# Fitting a minibinder to the tail terminator

The binder covered a largely nonpolar stretch of the tail terminator's surface: one face of a helix near the N-terminus, the loops around it, and a few side chains from neighboring strands. The structures and binding effects described here were all computed, and none was measured.

Target sequence: MEISTQTWAEAANTLATVLFDSVQIYDVAEPVTTGVAVTRALTPVGEPMPGLVQTTTLANAAESLTINTYSVKVARGTDISAGQAVKVLECQLEPSLVGKVLLLDKVSQNGMALIRKAVASDATVVNQEGKEALSV

Starting binder, 69 residues: DDSLKEVIIDDLKFLNRRLRLYKKRDGKKKEKILEALRKFLKILKKYGFSDVVSFFFDDDDDDFEDFDQ

Backbone model:
Amino acid sequence: MEISTQTWAEAANTLATVLFDSVQIYDVAEPVTTGVAVTRALTPVGEPMPGLVQTTTLANAAESLTINTYSVKVARGTDISAGQAVKVLECQLEPSLVGKVLLLDKVSQNGMALIRKAVASDATVVNQEGKEALSV
Amino acid sequence: DDSLKEVIIDDLKFLNRRLRLYKKRDGKKKEKILEALRKFLKILKKYGFSDVVSFFFDDDDDDFEDFDQ
Repeated sequence: MEISTQTWAEAANTLATVLFDSVQIYDVAEPVTTGVAVTRALTPVGEPMPGLVQTTTLANAAESLTINTYSVKVARGTDISAGQAVKVLECQLEPSLVGKVLLLDKVSQNGMALIRKAVASDATVVNQEGKEALSV
Repeated sequence: DDSLKEVIIDDLKFLNRRLRLYKKRDGKKKEKILEALRKFLKILKKYGFSDVVSFFFDDDDDDFEDFDQ
């Protein structure tokens, strides 16, 4: 039996209703050197959106102490790419993530997926004149 | 079609894990997950995935982590 585009969209919309966290996507500029500091400006992309952010612990990470990666899920069809960043605005299950900015390392290219998935890592954030930027 | 069934099974497992996380933590979100599961199952049954639905309910696995990609 062939699934229609409308049926798949209905399924994706249904699954999106359980993305209870709130995230902001950012574009990350090329590094700029000012004196001794190297920073990458953050520019918001669209409005905050529903998402799901979870800390991921890899078996190898236990050997090298605490190395965190993050799972990021957003609605199907959300335009995100590796090299962008995600700020966690709300996260009930892991409140310590709120305010973190995560750098997207890999975004799944699976066209059949009903939820858009990405892997992210910690980024060092600095505040420059009231704006957040990434420190290199 | 086997890759499509794998997506569906993964999403059912995802919903089940989310349900377990909220079961004792937030009744409103628990109910939203239950509603999403109900709607998802209706879509699957309407379009011929009843066998996937039956296998999922017969495989009652509570220990699966929800931290993968």

At one end of the site, binder L4, V7 and I8 met target I3, W8 and M112. In the middle, binder F14 and L15 from helix 1 and F40 from helix 2 covered a patch around target A11, L15 and V18. At the other end, binder Y22, K29 and I33 gathered around target F20, near target Q92 and L93.

Each round applied several swaps to the working design, meaning the best design so far, and was judged against it. Swaps always refer to binder residues.

## The ends of the site and the binder's tail

Round 1 combined L4I and I33R, and the variant was predicted to lose much of its affinity. Binder L4 had rested on target I3 and W8, and binder I33 on target V18 and F20. The variant could not be placed reliably, so its contacts were unknown. A charged arginine facing two nonpolar residues was a plausible cause, though the swaps were not tested separately.

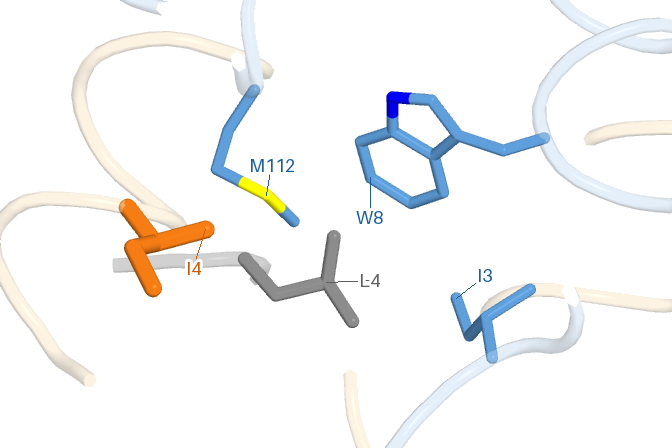
L4I beside target I3, W8 and M112, with the old side chain in gray, the new one in orange and target residues in blue. Here and below, any dashes link polar atoms that lie close in one sampled model; the text follows the consensus of the predictions, so the two can differ.

With F67W and Q69N in round 2, the modelled association seemed to hold. In the binder's tail, F67 and Q69 had only grazed target Q54 and T56. The tryptophan now lay against target S71, K117, A118 and V119, while the asparagine made no lasting contact. The added packing brought no clear benefit, perhaps because pinning down a flexible tail costs entropy, and neither swap was kept.

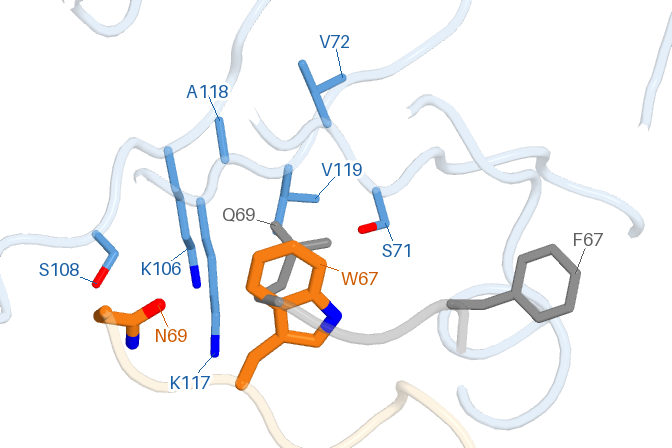
F67W and Q69N with target S71, K117, A118 and V119, the old binder laid onto the new pose.

## Along the target helix to the F20 loop

In round 3, the affinity of the L15F and A36R variant was estimated to be far below the working design's. Binder L15 had nestled against target L15 and V18, while binder A36 had skimmed target T14, T17 and V18. No dependable pose emerged. Both swaps added bulk facing the target helix, where there may have been little room.

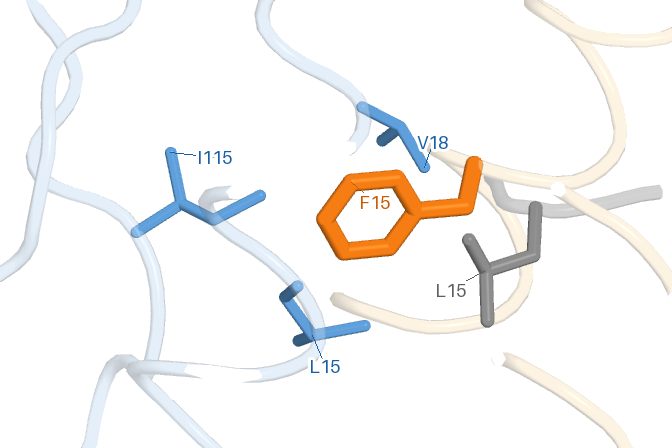
L15F near target L15, V18 and I115, with the variant laid onto the earlier design's pose.

Round 4 brought S3K, R18Y, A36G and D66E, with a large predicted loss of affinity. Of the four original residues, only binder R18 had made substantial contact, against target L52. The variant's placement was uncertain. Replacing that arginine may have mattered, as may putting glycine, which tends to destabilize helices, into helix 2.

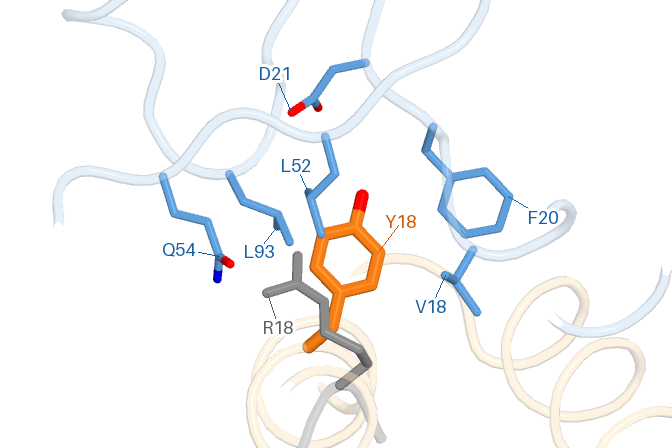
R18Y among target V18, F20, L52, Q54 and L93.

With K29F and F40A in round 5, the computed association seemed to deteriorate sharply. Binder K29 had leaned on target F20 and hydrogen-bonded to target Q92, and binder F40 had spanned target A11, L15 and L114. No convincing complex formed, and chemistry suggested two reasons: a phenylalanine side chain cannot supply that hydrogen bond, and alanine cannot fill the space of a ring.

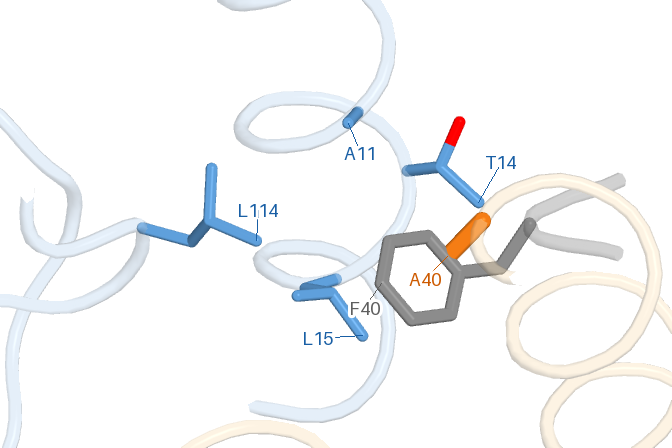
F40A opposite target A11, T14, L15 and L114.

Round 6 tried D1Q and K29R, and the estimated affinity stayed close to the working design's. Binder residue 1 lost only a glancing touch on target M1. Binder R29 reproduced the lysine's packing on target F20 and Q92 and its hydrogen bond to the latter, suggesting that either long, hydrogen-bond-donating side chain suited this spot. The working design stayed as it was.

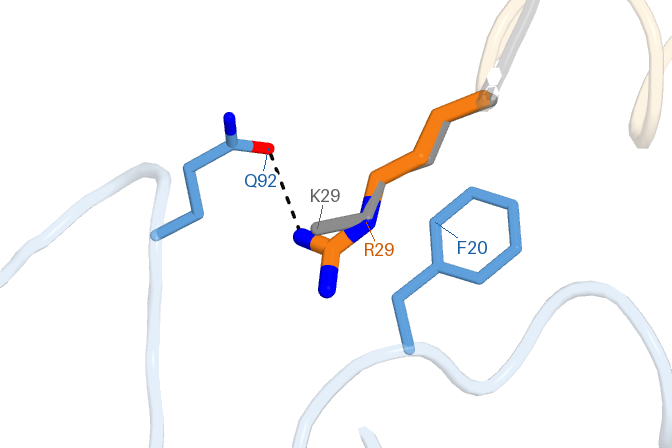
K29R beside target F20 and Q92.

## The central patch and its borders

The round 7 variant, carrying F14H, I33M, F40Y and F67H, was expected to bind far more weakly. Binder F14 had reached target V18, L52, K73 and I115, whereas histidine only brushed K73. Binder M33 and Y40 kept their predecessors' partners, and binder H67 made no steady contact. Binder D11 gained a salt bridge to target K117, but it and binder V7 lost their nonpolar contacts. The smaller, more polar ring at position 14 was a reasonable suspect, though not an isolated one.

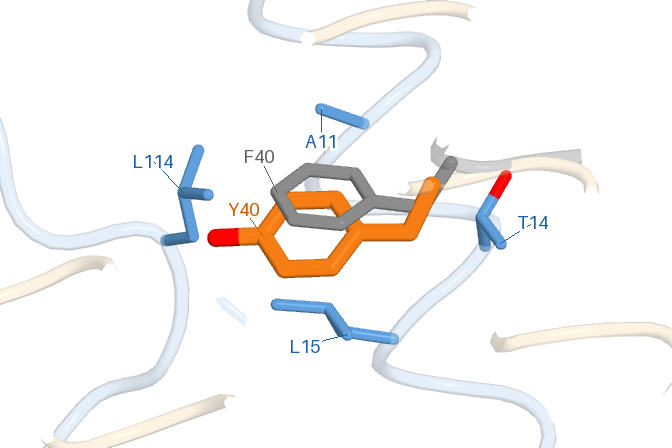
F40Y opposite target A11, T14, L15 and L114.

With V7K, L15I, K39E and F67Q in round 8, the modelled association seemed to worsen greatly. Binder K39 and F67 had been marginal, but binder V7 had sat on target M112 and binder L15 on the central patch. The variant had no trustworthy pose. A new charge beside methionine, or isoleucine's different branching in a close fit, could have contributed.

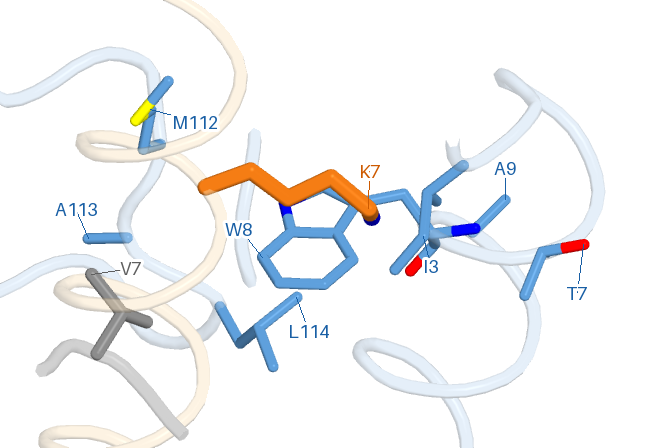
V7K near target W8, M112 and L114, with the variant laid onto the earlier design's pose.

Round 9 introduced V7T, Y22W, D51S and D58A, and affinity was estimated to be about unchanged. Binder W22 kept the tyrosine's contacts with target F20 and L93 and added target Q92, although binder D26 lost its hydrogen bond to that glutamine. Binder T7 touched target M112 more lightly than valine had, and binder positions 51 and 58 stayed off the interface. Small gains and losses may have cancelled, and nothing was carried forward.

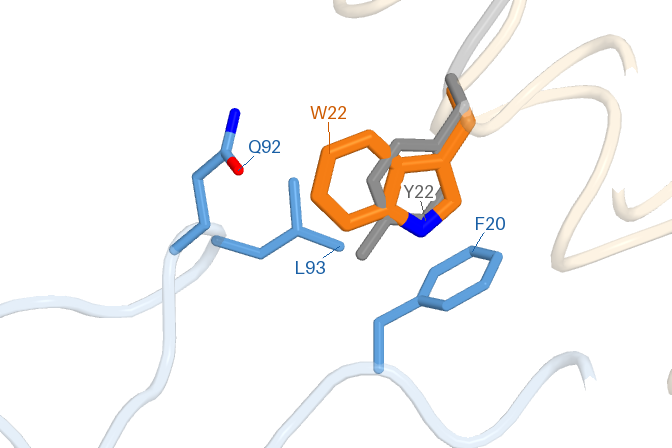
Y22W beside target F20, Q92 and L93.

## Where the binder faces target V18 and F20

Round 10 combined L15Y, K32T, I33L and A36S, and the variant was predicted to lose affinity heavily. The original residues had lined the target from T14 to F20, and their replacements yielded no reliable complex. Hydroxyl groups at binder positions 15 and 36 might have been costly to bury, but the contacts could not single out a cause.

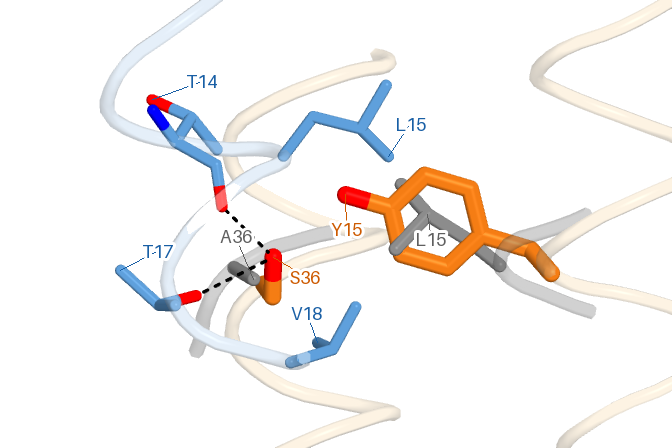
A36S and L15Y with target T14, L15, T17 and V18.

With I33Y, A36K, I43N and F49W in round 11, the computed association seemed to deteriorate severely. Binder I43 had lain on target E10 and A11, and binder F49 on target I3. The variant's position could not be established. Three swaps enlarged side chains facing the target and I43N made one polar, so crowding and lost nonpolar packing were both possible.

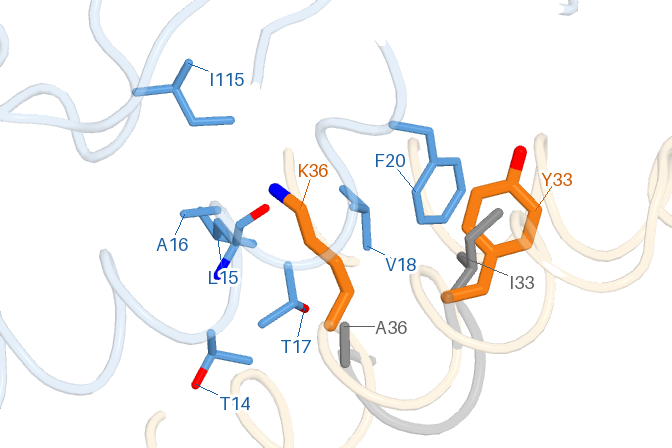
I33Y and A36K near target T14, T17, V18 and F20, with the variant laid onto the earlier design's pose.

In round 12, the affinity of the D11S and I33V variant was estimated to be higher than the working design's. Binder D11 had pressed against target L15 and L114, which serine only grazed. Binder V33 kept isoleucine's contacts with target V18 and F20. Shielding a carboxylate from water with leucines is costly, so removing the charge may have helped, although valine's smaller size could also have counted. Both swaps entered the working design.

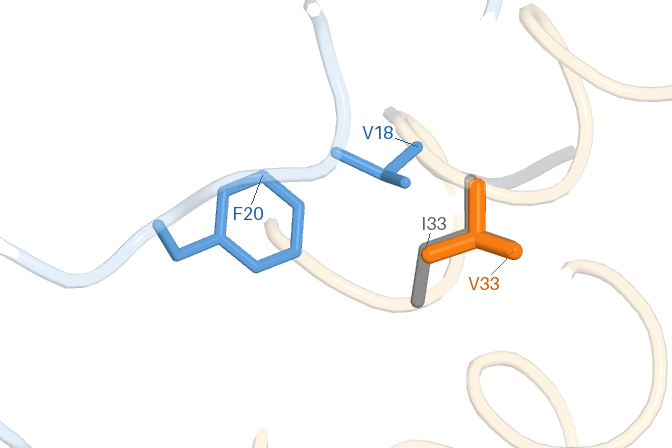
I33V against target V18 and F20.

## The rims around target Q92 and I3

Round 13 added Y22W, K28E, Y47N and D59K, and the variant was predicted to gain affinity. Binder W22 again reached target Q92 as well as F20 and L93. Binder N47 kept target I3 but gave up target T7, and binder positions 28 and 59 had no steady partners. Binder K29 stopped packing on target Q92, and binder F49 left target I3. These contacts did not readily explain the gain, especially as Y22W had also appeared in neutral round 9. All four swaps were carried forward.

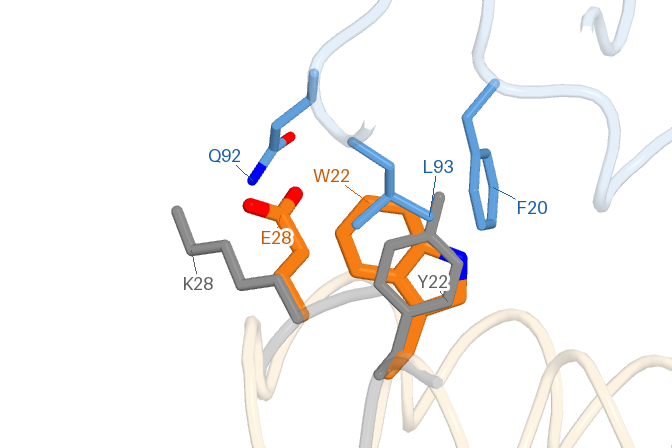
Y22W and K28E with target F20, Q92 and L93.

With L4E and K32L in round 14, the modelled association seemed to hold steady. Binder E4 retained leucine's contacts with target W8 and M112 and added target I3, where binder F49 also took over from binder N47. Binder L32 lay on target F20 as lysine had. The carbon portions of these side chains may have supplied the packing regardless of charge. Neither swap was adopted.

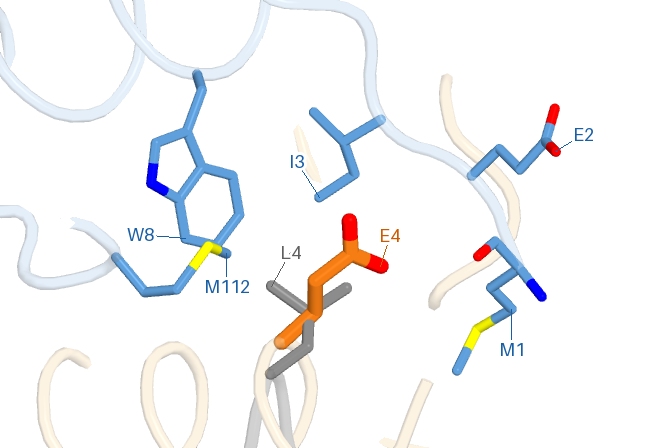
L4E among target I3, W8 and M112.

Round 15 paired L4E with K39R, and the estimated affinity was near the working design's. This time binder E4 sat close to the like charge of target E2, while binder F49 regained target I3. Binder R39 skimmed target T14 just as lysine had. Any repulsion was apparently mild or offset, and the working design was unchanged.

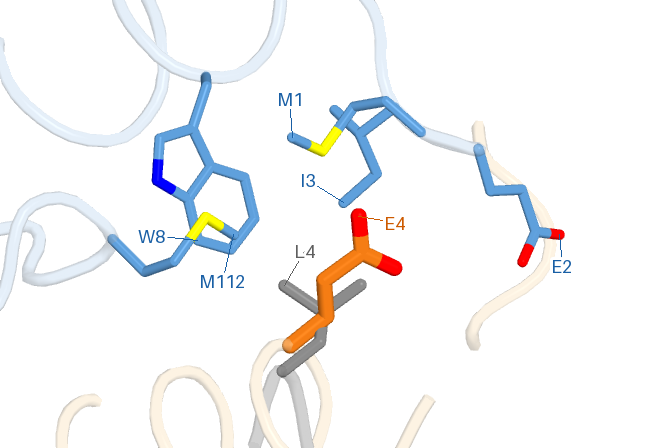
L4E with target M1, E2, I3, W8 and M112.

## From target W8 to the central patch

The round 16 variant, with V7W, F14E, V33Y and I43F, was expected to lose a great deal of affinity. Binder V7 had by now been tucked among target W8, M112 and L114, and binder F14 against target V18, L52 and K73. No credible pose was found. Three larger aromatic side chains may have overfilled the interface, while glutamate removed a ring from its middle.

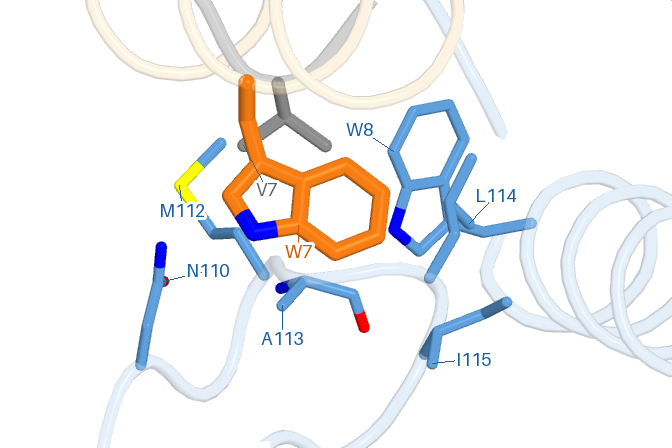
V7W near target W8, M112 and L114, with the variant laid onto the earlier design's pose.

With L4E and F64L in round 17, the computed association seemed about the same. Binder E4 kept target W8 but not M112, binder F49 returned to target I3, and binder position 64 had no regular partner before or after. The glutamate's shifting contacts across three neutral rounds suggested a forgiving edge position. These swaps were not kept.

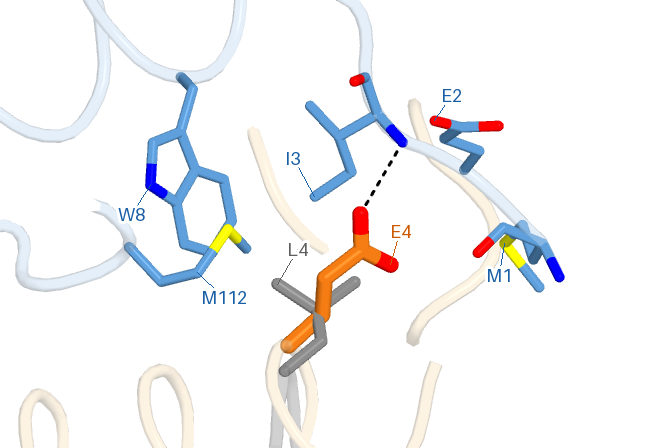
L4E beside target W8, I3 and M112.

Round 18 tried S11L, F14L, K32R and F40R, and affinity was estimated to be much lower than the working design's. Binder S11 had only brushed the target and binder K32 had rested on target F20, while the two phenylalanines had covered the central patch. The variant could not be positioned with confidence. Losing both rings and bringing a charge toward target A11, L15 and L114 offered a likely explanation.

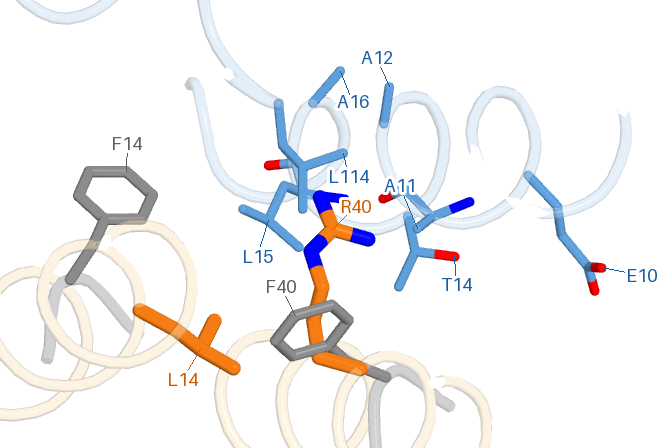
F14L and F40R with target A11, T14, L15 and L114, the variant laid onto the earlier design's pose.

## The whole interface

The best design came from round 13 and carried D11S, Y22W, K28E, I33V, Y47N and D59K. It was predicted to bind far better than the start, with a confidently modelled interface.

Final binder: DDSLKEVIIDSLKFLNRRLRLWKKRDGEKKEKVLEALRKFLKILKKNGFSDVVSFFFDKDDDDFEDFDQ

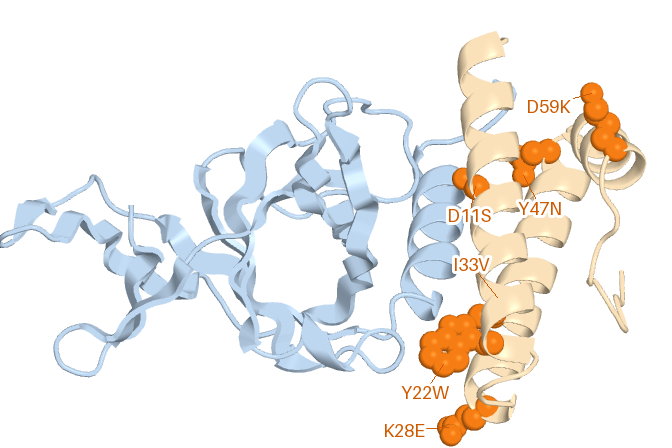
The final complex, with the target in pale blue, the binder in pale orange and side chains that differ from the start as orange spheres.

The predictions favored a nonpolar center, with binder F14, L15 and F40 covering the patch around target A11, L15 and V18. Beside it they favored compact side chains: binder V7 near target M112, binder V33 on target V18 and F20, and binder A36 and I43 along the target helix. At binder position 11, the best design had a small, uncharged serine. Every round that altered binder position 14, 15, 36, 40 or 43 fared far worse, though always alongside other swaps.

Around target F20, Q92 and L93, the favored designs had an aromatic ring at binder position 22 and a long hydrogen-bond donor at 29. Binder positions 4 and 32 tolerated either charged or nonpolar side chains, and extra contacts from the tail brought no clear predicted gain. Above all, the predictions favored keeping new charge and bulk out of the nonpolar center and leaving its two phenylalanines in place.